# A nanobody against a Paracoccus thioesterase superfamily protein

The surface in question, on a thioesterase superfamily protein from Paracoccus, brings together the end of a helix, stretches of beta strand and the adjoining loops.

Target sequence: MTDPTSRDTLEQNWQPIARPGFNELIGPIEFRDDPDGIRFRFLAEAKHRNSRGVVHGGMLMSFADTALGTTIRKGRASRVQATVQLELHFVRPAPMDGFIEMHCRIIRETRNLAFADGDILADGEIVAMARGVWKVLVSKSD

Starting nanobody: QVQLQESGGGLVQPGGSLRLSCAASGTIFSSNSMGWYRQAPGKERELVASIYGDDSTDYAESVEGRFTISRDNVKNTLYLQMNSLKPEDTAMYYCRDKRTGSWGQGTQVTVSS

Co-folded model of the target and the binder:
């Protein structure tokens, strides 16, 4: 039986983030649970392109918000959260017609706050760096 | 790179108890958010318990009141005390360092008569 964590199996286990509305419009954004973390990607298509022929900075920001937010939600019992702050540094043009990927890290969490960052990559090179803060709403505690 | 190794799983009767351990190496342990997750065959991996950087804790509704997450910063070890075990708690249990995203290899817990 094939080990479900083998490289060939992991390449086949990308799953869409099934959220209606904005993320559906800009997606599909996909995730995969790897042994060393959750990976995210989207295929850069014509709808993502800015006037200069590369991926729009707003798309990279939306991608980062979704990826970091999903990483935080998957690690908590409460799934009610809101973005408080998100910043990106755009360091290289993100090319079209390939997958744009993100590696996400939780820097620190408390009961009501999460701090997270991650690098956005194209073909193994960093195209943007993202960092942000989320407020987590906790259901009543006993 | 963080390396995580779970232990303490096994076969136990309903109503019994187990204590899982997760030994961590290679990173600053005491400030990281850590979690226990479980995966039953054919199901998605689910969060069981979290301990945050301020040492506050959260639990999945299905285990609250029965399970307790804790850690020993001297031994760099995360624990899950599981009491009043039920057959539906049967799963492979994994620890995770949320800062790095690293997972352990898992330890099997089987609750059966």
């Amino acid at each position: 039986m094939t080990d479900p964590t083998s490289r060939d199996t992991l390449e086949q286990n990308w799953q869409p983030i099934a959220r209606p509305g904005f993320n559906e419009l800009i997606g599909p954004i996909e995730f995969r649970d790897d042994p060393d973390g959750i990976r995210f990607r989207f295929l850069a298509e014509a709808k993502h392109r800015n006037s200069r022929g590369v991926v729009h900075g707003g798309m990279l920001m939306s991608f980062a918000d979704t990826a970091l937010g999903t990483t935080i939600r998957k690690g908590r019992a409460s799934r009610v959260q809101a973005t408080v702050q998100l910043e990106l540094h755009f360091v290289r043009p993100a090319p079209m017609d390939g997958f744009i990927e993100m590696h996400c890290r939780i820097i620190r969490e408390t009961r009501n706050l999460a701090f997270a960052d991650g690098d956005i990559l194209a073909d193994g090179e960093i195209v943007a760096m993202a960092r942000g803060v989320w407020k987590v709403l906790v259901s009543k505690s006993d | 790179q963080v390396q995580l190794q779970e232990s303490g799983g096994g076969l136990v009767q309903p109503g019994g108890s187990l204590r899982l351990s997760c030994a961590a190496s290679g990173t600053i342990f005491s400030s990281n958010s850590m979690g226990w997750y479980r995966q039953a065959p054919g199901k998605e991996r689910e969060l069981v318990a979290s301990i945050y950087g301020d040492d506050s804790t959260d639990y999945a509704e299905s285990v609250e009141g029965r399970f307790t997450i804790s850690r020993d910063n001297v031994k760099n070890t995360l624990y899950l005390q599981m009491n009043s075990l039920k057959p539906e708690d049967t799963a492979m249990y994994y620890c995770r360092d949320k800062r790095t995203g690293s997972w352990g290899q898992g330890t099997q817990v089987t609750v059966s008569s």

Residues are numbered sequentially along each chain, without an antibody numbering scheme. Every structure here, like every gain, loss or lack of change in binding, is a computational estimate rather than a measurement. Each mutant is made from the running best and compared with it. Initially that is the starting nanobody, which cannot be placed reliably on the target.

Mutant 1. G101Y, in CDR3, is predicted to be deleterious. A large aromatic side chain replaces glycine, but neither version has a dependable binding mode, so contacts cannot explain the result.

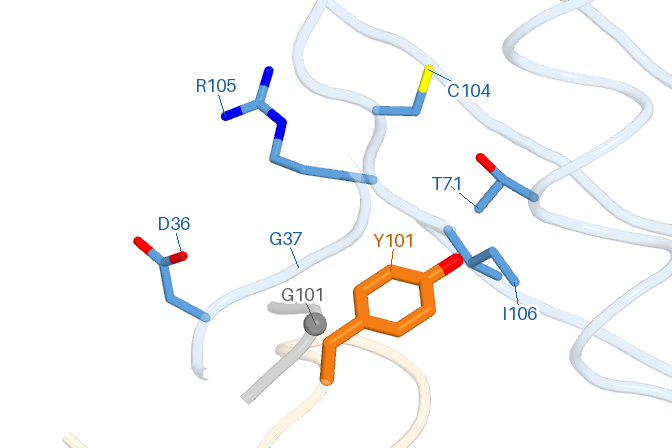
G101Y near target Asp36, Gly37 and Ile106, with the old side chain gray, the new one orange and target residues blue. Each close-up shows one of several predicted models, with close polar atoms joined by dashes; the discussion ignores those that don't recur across predictions.

Mutant 2. With S33T, D54Y, R99S and G101M, spread over all three CDRs, computed binding goes down. Placement remains uncertain, and no single mutation can be blamed.

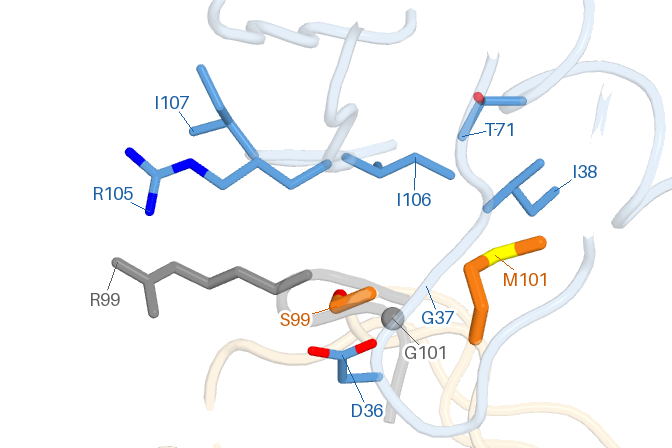
G101M and R99S with target Asp36, Gly37, Arg105 and Ile106.

Mutant 3. Y59I, in CDR2, is computed to be unfavorable. It trades an aromatic ring for a branched aliphatic group, with no trustworthy interface to suggest why that matters.

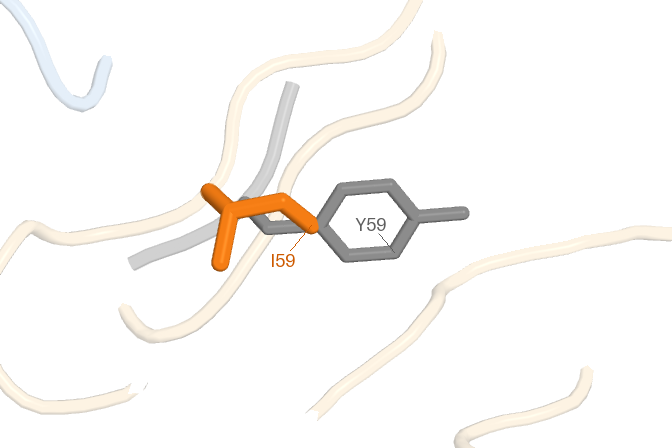
Y59I, with no target residue close enough to be drawn.

Mutant 4. D54H reduces predicted binding. CDR2 loses a negative charge, but the nanobody's position is still unresolved and the cause is unclear.

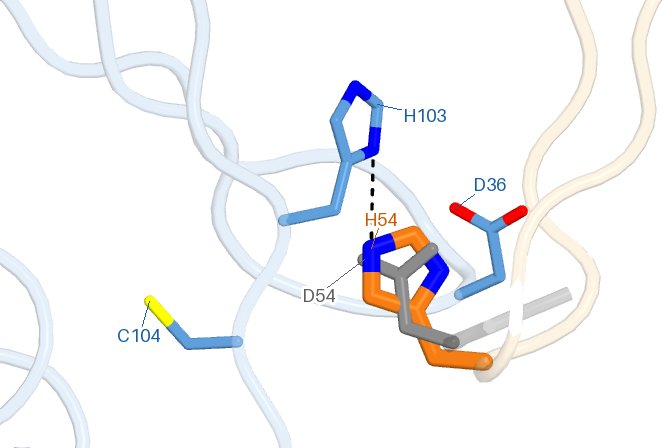
D54H with target Asp36, His103 and Cys104, the old binder overlaid on the new pose.

Mutant 5. Y52F, in CDR2, improves predicted binding and becomes the running best. A well-defined complex appears, in which binder Phe52 rests against target Arg76, Glu109 and Thr110. Only a hydroxyl has been removed. A plausible inference is that the ring suits the nonpolar portions of these side chains, while the hydroxyl would be crowded or lack a hydrogen-bond partner.

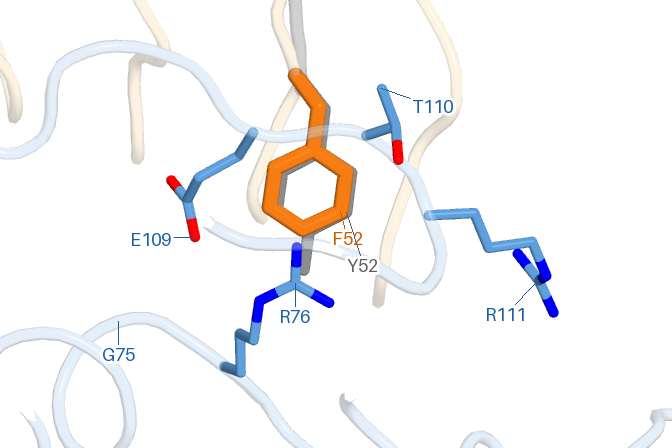
Y52F with target Arg76, Glu109 and Thr110.

Mutant 6. Computed binding goes down with R99K and G101T, both in CDR3. Binder Arg99 lay near the like-charged target Arg105, whereas Lys99 only grazes target Ile106 and Ile107. Binder Thr101 touches target Gly37 and hydrogen-bonds to the backbone of target Asp36, replacing glycine's main-chain bond with Gly37. Binder Glu64 also gains a salt bridge to target Lys140. These apparent gains leave the decline unexplained.

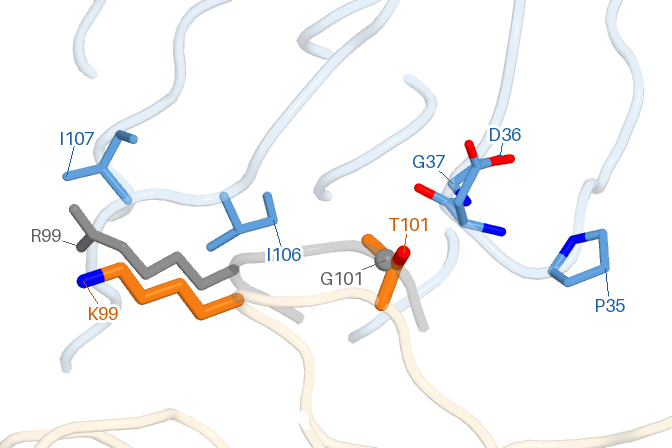
G101T and R99K with target Asp36, Gly37, Ile106 and Ile107.

Mutant 7. The paired swap R96K and K98R is predicted to be beneficial and is carried forward. Binder position 96 remains peripheral, its light contact shifting from target Gly37 and Ile38 to Asp33. Like the lysine before it, binder Arg98 lies against target Gly75 and forms a salt bridge with target Glu109. It loses contact with target Ile106, and its hydrogen bond moves from the Gly75 backbone to that of Ile72. Binder Tyr37 gains a bond to the backbone of target Lys74. Arginine's broad guanidinium group may bridge the helix end and the glutamate well enough to offset the nearby positive charge of target Arg76, although neither mutation is tested alone.

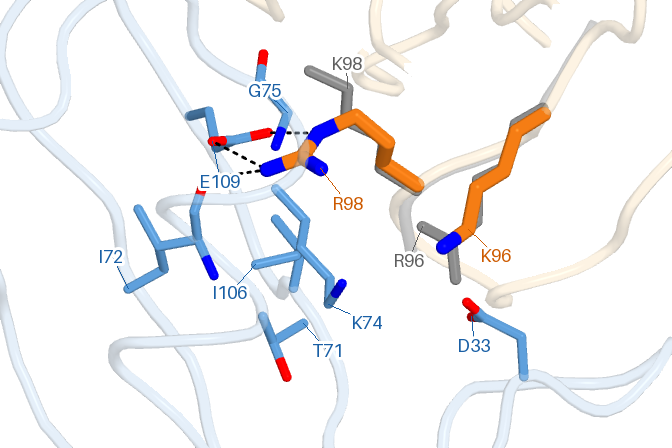
K98R and R96K with target Asp33, Ile72, Gly75 and Glu109.

Mutant 8. F52L, T57Q, R98Y and G101W sharply reduce predicted binding, and the defined complex is lost. The binder gives up both the Phe52 ring and the Arg98 charge, each of which met target Glu109. Either loss could matter, as could tryptophan's bulk beside target Gly37.

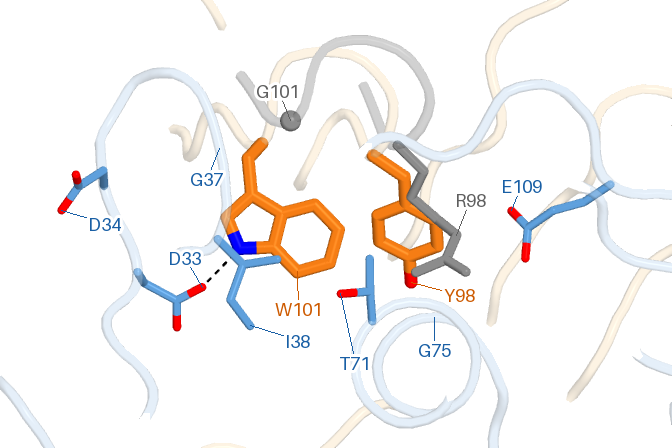
G101W and R98Y with target Asp33, Gly37, Gly75 and Glu109.

Mutant 9. D54S is computed to be strongly unfavorable, leaving no reliable binding mode. Binder Asp54 sat against target Thr110 and hydrogen-bonded to the backbone of target Arg111. Shorter, uncharged serine probably cannot replace a carboxylate beside this positively charged loop. As a lone mutation, it gives unusually direct evidence for the position.

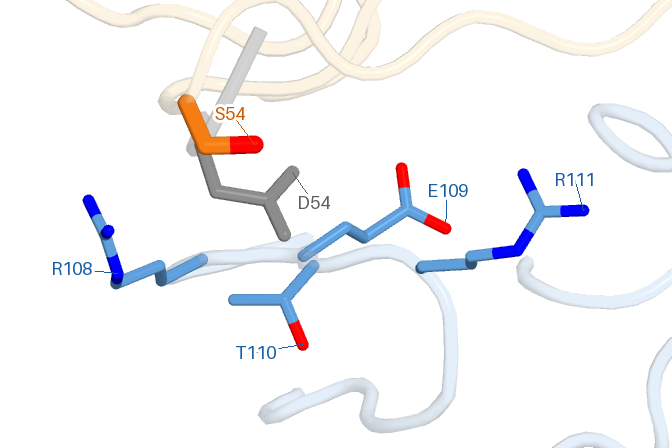
D54S with target Thr110 and Arg111, overlaid on the earlier design's pose.

Mutant 10. With F52L, G53W, R98P and R99A, computed binding falls steeply and placement becomes uncertain. Binder Gly53 shared a main-chain hydrogen bond with target Glu109, a close approach that tryptophan may obstruct. Proline also removes the binder's salt bridge at position 98, and the Phe52 ring is gone, so several explanations compete.

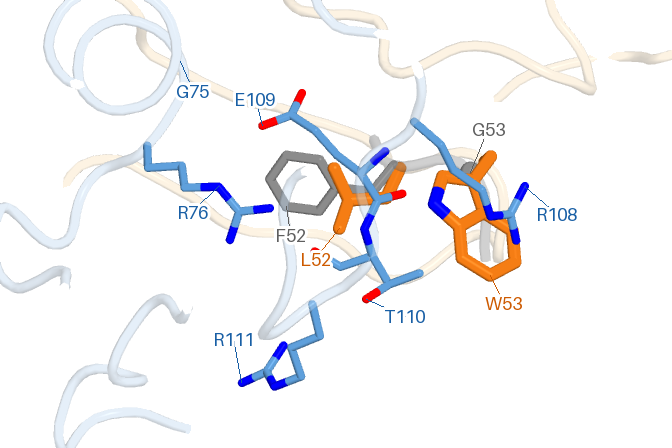
F52L and G53W with target Arg76, Arg108, Glu109 and Thr110, overlaid on the earlier design's pose.

Mutant 11. S31I, K96R, R98Q and R99N leave predicted binding essentially unchanged, and none is kept. Binder positions 31 and 96 still only brush the target. Binder Gln98 lacks arginine's salt bridge and hydrogen bond, and binder Gly101 loses its bond to target Gly37. In exchange, binder Asn99 hydrogen-bonds to the backbone of target Ile106 and Ile107, binder Trp103 bonds to target Asp33, and binder Leu47 meets target Ala77. The gains seem to balance the losses, so the salt bridge is dispensable in at least this setting.

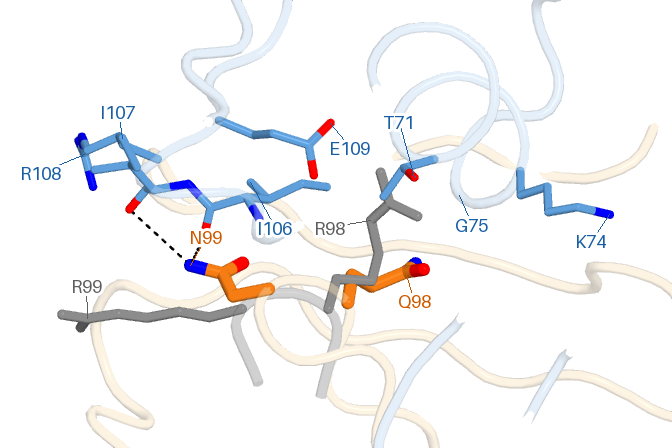
R98Q and R99N with target Gly75, Ile106, Ile107 and Glu109.

Mutant 12. S33K, F52N, R98I and T100N are together predicted to be highly deleterious, and the nanobody no longer docks convincingly. Binder Ser33, in CDR1, hydrogen-bonded to target Glu109. Lysine offers a complementary charge but may be too long for that spot. The simultaneous loss of binder Phe52 and Arg98 prevents a firm verdict.

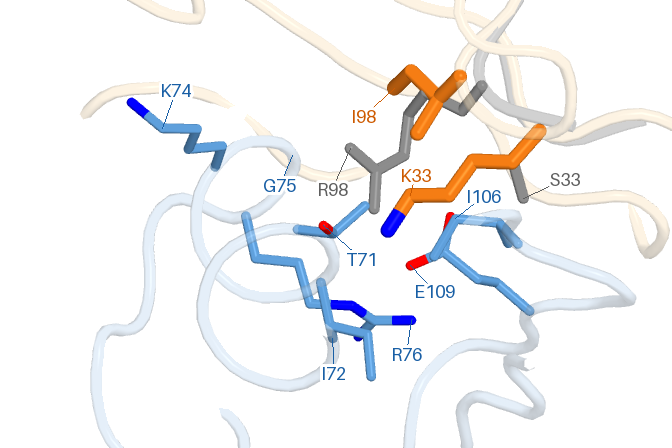
R98I and S33K with target Ile72, Gly75 and Glu109, overlaid on the earlier design's pose.

Mutant 13. G53S is predicted to be neutral and is not adopted here. Binder Ser53 preserves the main-chain bond with target Glu109, adds another bond to that backbone and leans on target Arg108. Binder Trp103 gains a bond to target Asp33, but binder Asp54 loses its bond to target Arg111, and binder Arg99 approaches the like-charged target Arg105. A small side chain appears to fit without net benefit.

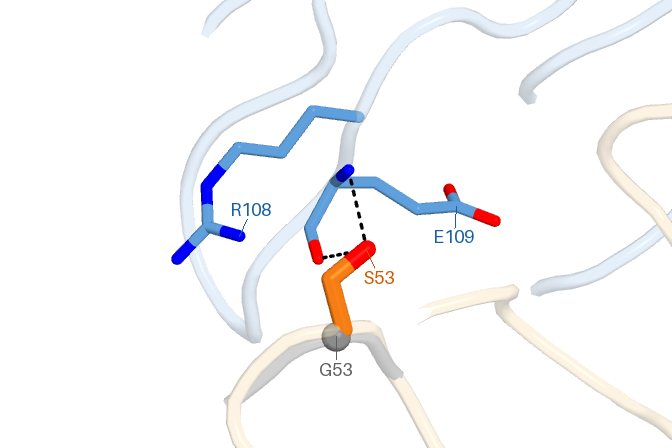
G53S with target Arg108 and Glu109.

Mutant 14. Predicted binding is greatly reduced by S31N, S33A, F52Y and R98L, with no settled complex remaining. Alanine removes the binder hydroxyl that bonded to target Glu109, and leucine cannot form a salt bridge. Restoring binder Tyr52 also reverses the helpful mutation of mutant 5, which might be enough by itself.

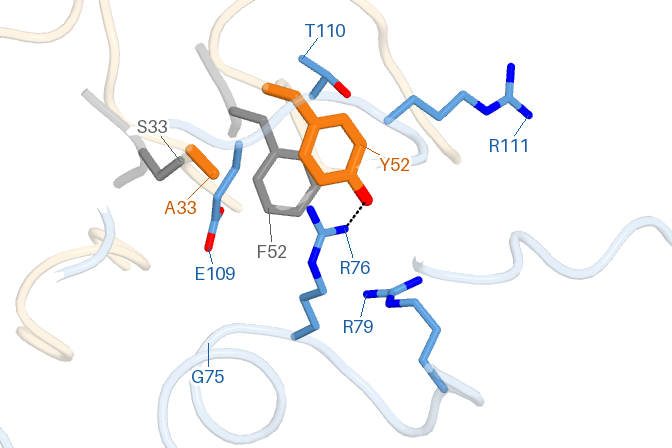
F52Y and S33A with target Arg76, Glu109 and Thr110.

Mutant 15. S31L, S33Q, G101Y and S102G send computed binding far down and leave the docking uncertain. Binder Ser31 and Ser102 had only marginal contacts, whereas Ser33 bonded to target Glu109 and Gly101 to target Gly37. Glutamine may overfill serine's place, but the mutations cannot be separated.

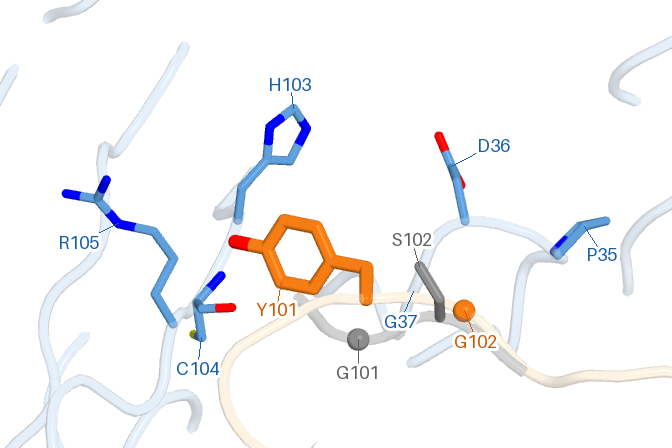
G101Y and S102G with target Pro35, Asp36 and Gly37.

Mutant 16. D58Y, R98K, R99M and G101S are computed to be very unfavorable, again without a dependable pose. Binder Asp58 touched target Ala77 and hydrogen-bonded to its backbone, an arrangement that bulky tyrosine may disrupt. Binder Lys98 supported a defined complex in mutant 5, so it is unlikely to be the whole explanation.

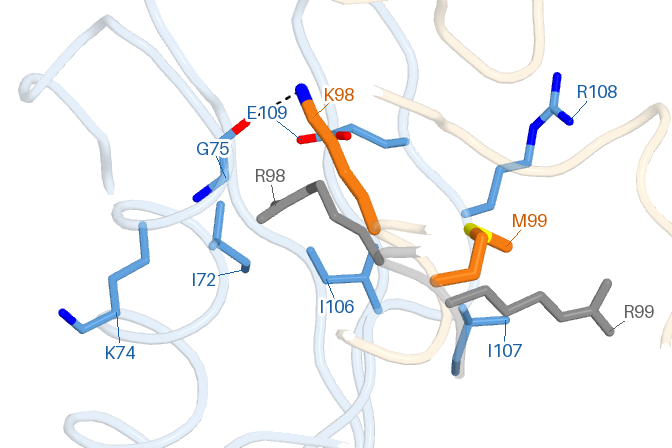
R98K and R99M with target Ile72, Gly75, Ile106 and Glu109.

Mutant 17. With G53S, K96L, R99I and G101Y, predicted binding is improved, and this becomes the running best. Binder Ser53 repeats its contacts from mutant 13, while Leu96 makes no lasting contact. Binder Ile99 settles against target Ile106, replacing a charge near target Arg105 with a hydrophobic pairing. Binder Tyr101 lies across target Pro35, Asp36, Gly37 and Ile38 and hydrogen-bonds to Asp33. This coverage may outweigh the main-chain bonds lost at binder positions 101 and 103. Since G53S alone was neutral, the CDR3 mutations probably contribute, though none is isolated. G101Y also appeared in mutants 1 and 15, so any benefit seems to depend on the surrounding sequence.

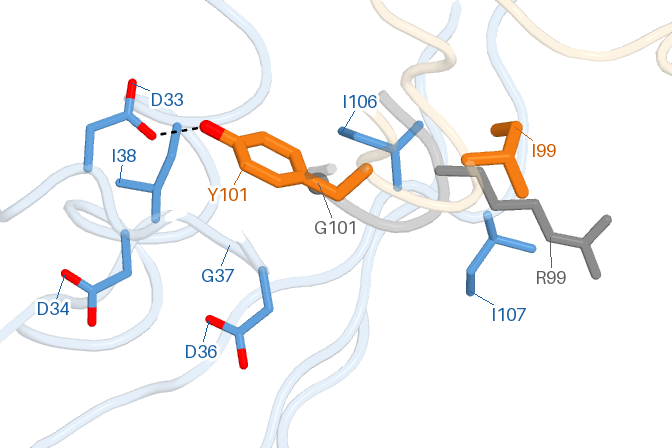
G101Y and R99I with target Asp33, Gly37, Ile38 and Ile106.

Mutant 18. T57Y and I99F cause a large drop in computed binding. Binder Tyr57, like threonine, only skims target Arg111. Binder Phe99 extends its contact from target Ile106 to Ile107 and Arg108, but binder Asp54 loses its bond to the Arg111 backbone. The larger rings may shift the nanobody. Mutant 13 lost the same bond harmlessly, however, so that loss alone does not explain the drop.

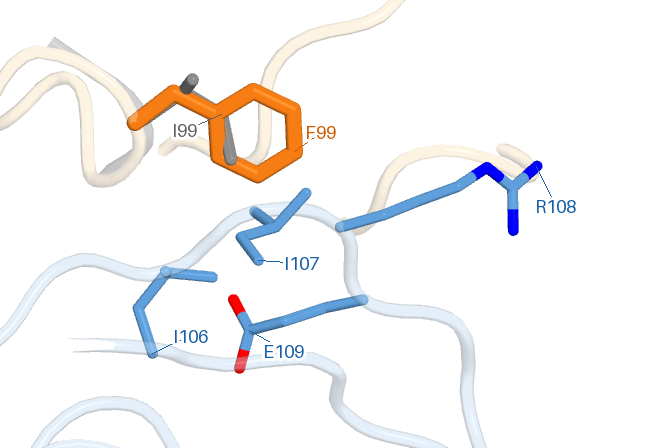
I99F with target Ile106, Ile107 and Arg108.

The overall best is mutant 17, which carries Y52F, G53S, R96L, K98R, R99I and G101Y relative to the start. Its predicted binding is greatly improved, and its interface is modelled with confidence.

Final nanobody: QVQLQESGGGLVQPGGSLRLSCAASGTIFSSNSMGWYRQAPGKERELVASIFSDDSTDYAESVEGRFTISRDNVKNTLYLQMNSLKPEDTAMYYCLDRITYSWGQGTQVTVSS

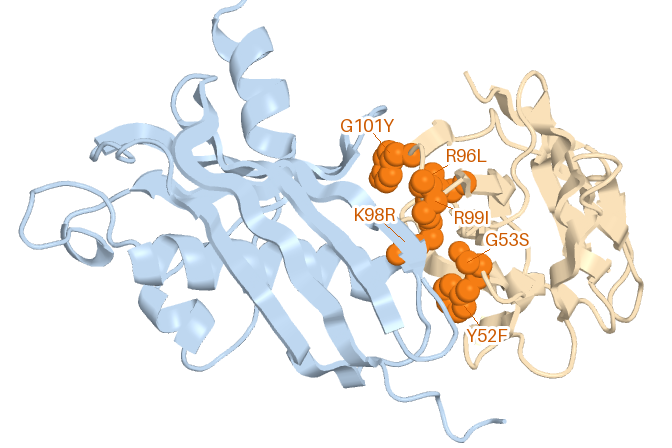
The final complex, with the target pale blue, the binder pale orange and side chains that differ from the start as orange spheres.

The predictions favor a binder that surrounds target Glu109 and engages the exposed backbone nearby. The clearest preferences are phenylalanine at binder position 52, against target Arg76, Glu109 and Thr110, and aspartate at 54, beside target Arg111. Evidence from combined mutations supports binder Ser33 bonding to Glu109, Asp58 bonding to target Ala77, and Arg98 linking Glu109 to the backbone of target Thr71 and Ile72. Binder position 53 accepts glycine or serine. Once that core is present, the models favor binder Ile99 on target Ile106 together with binder Tyr101 across the target's Asp33 to Ile38 turn.

The predictions argue against tyrosine at binder position 52 and serine at 54. More tentatively, they disfavor replacing Ser33, putting nonpolar residues or tyrosine at 98, and adding large rings at 53, 58, or 57 and 99 together.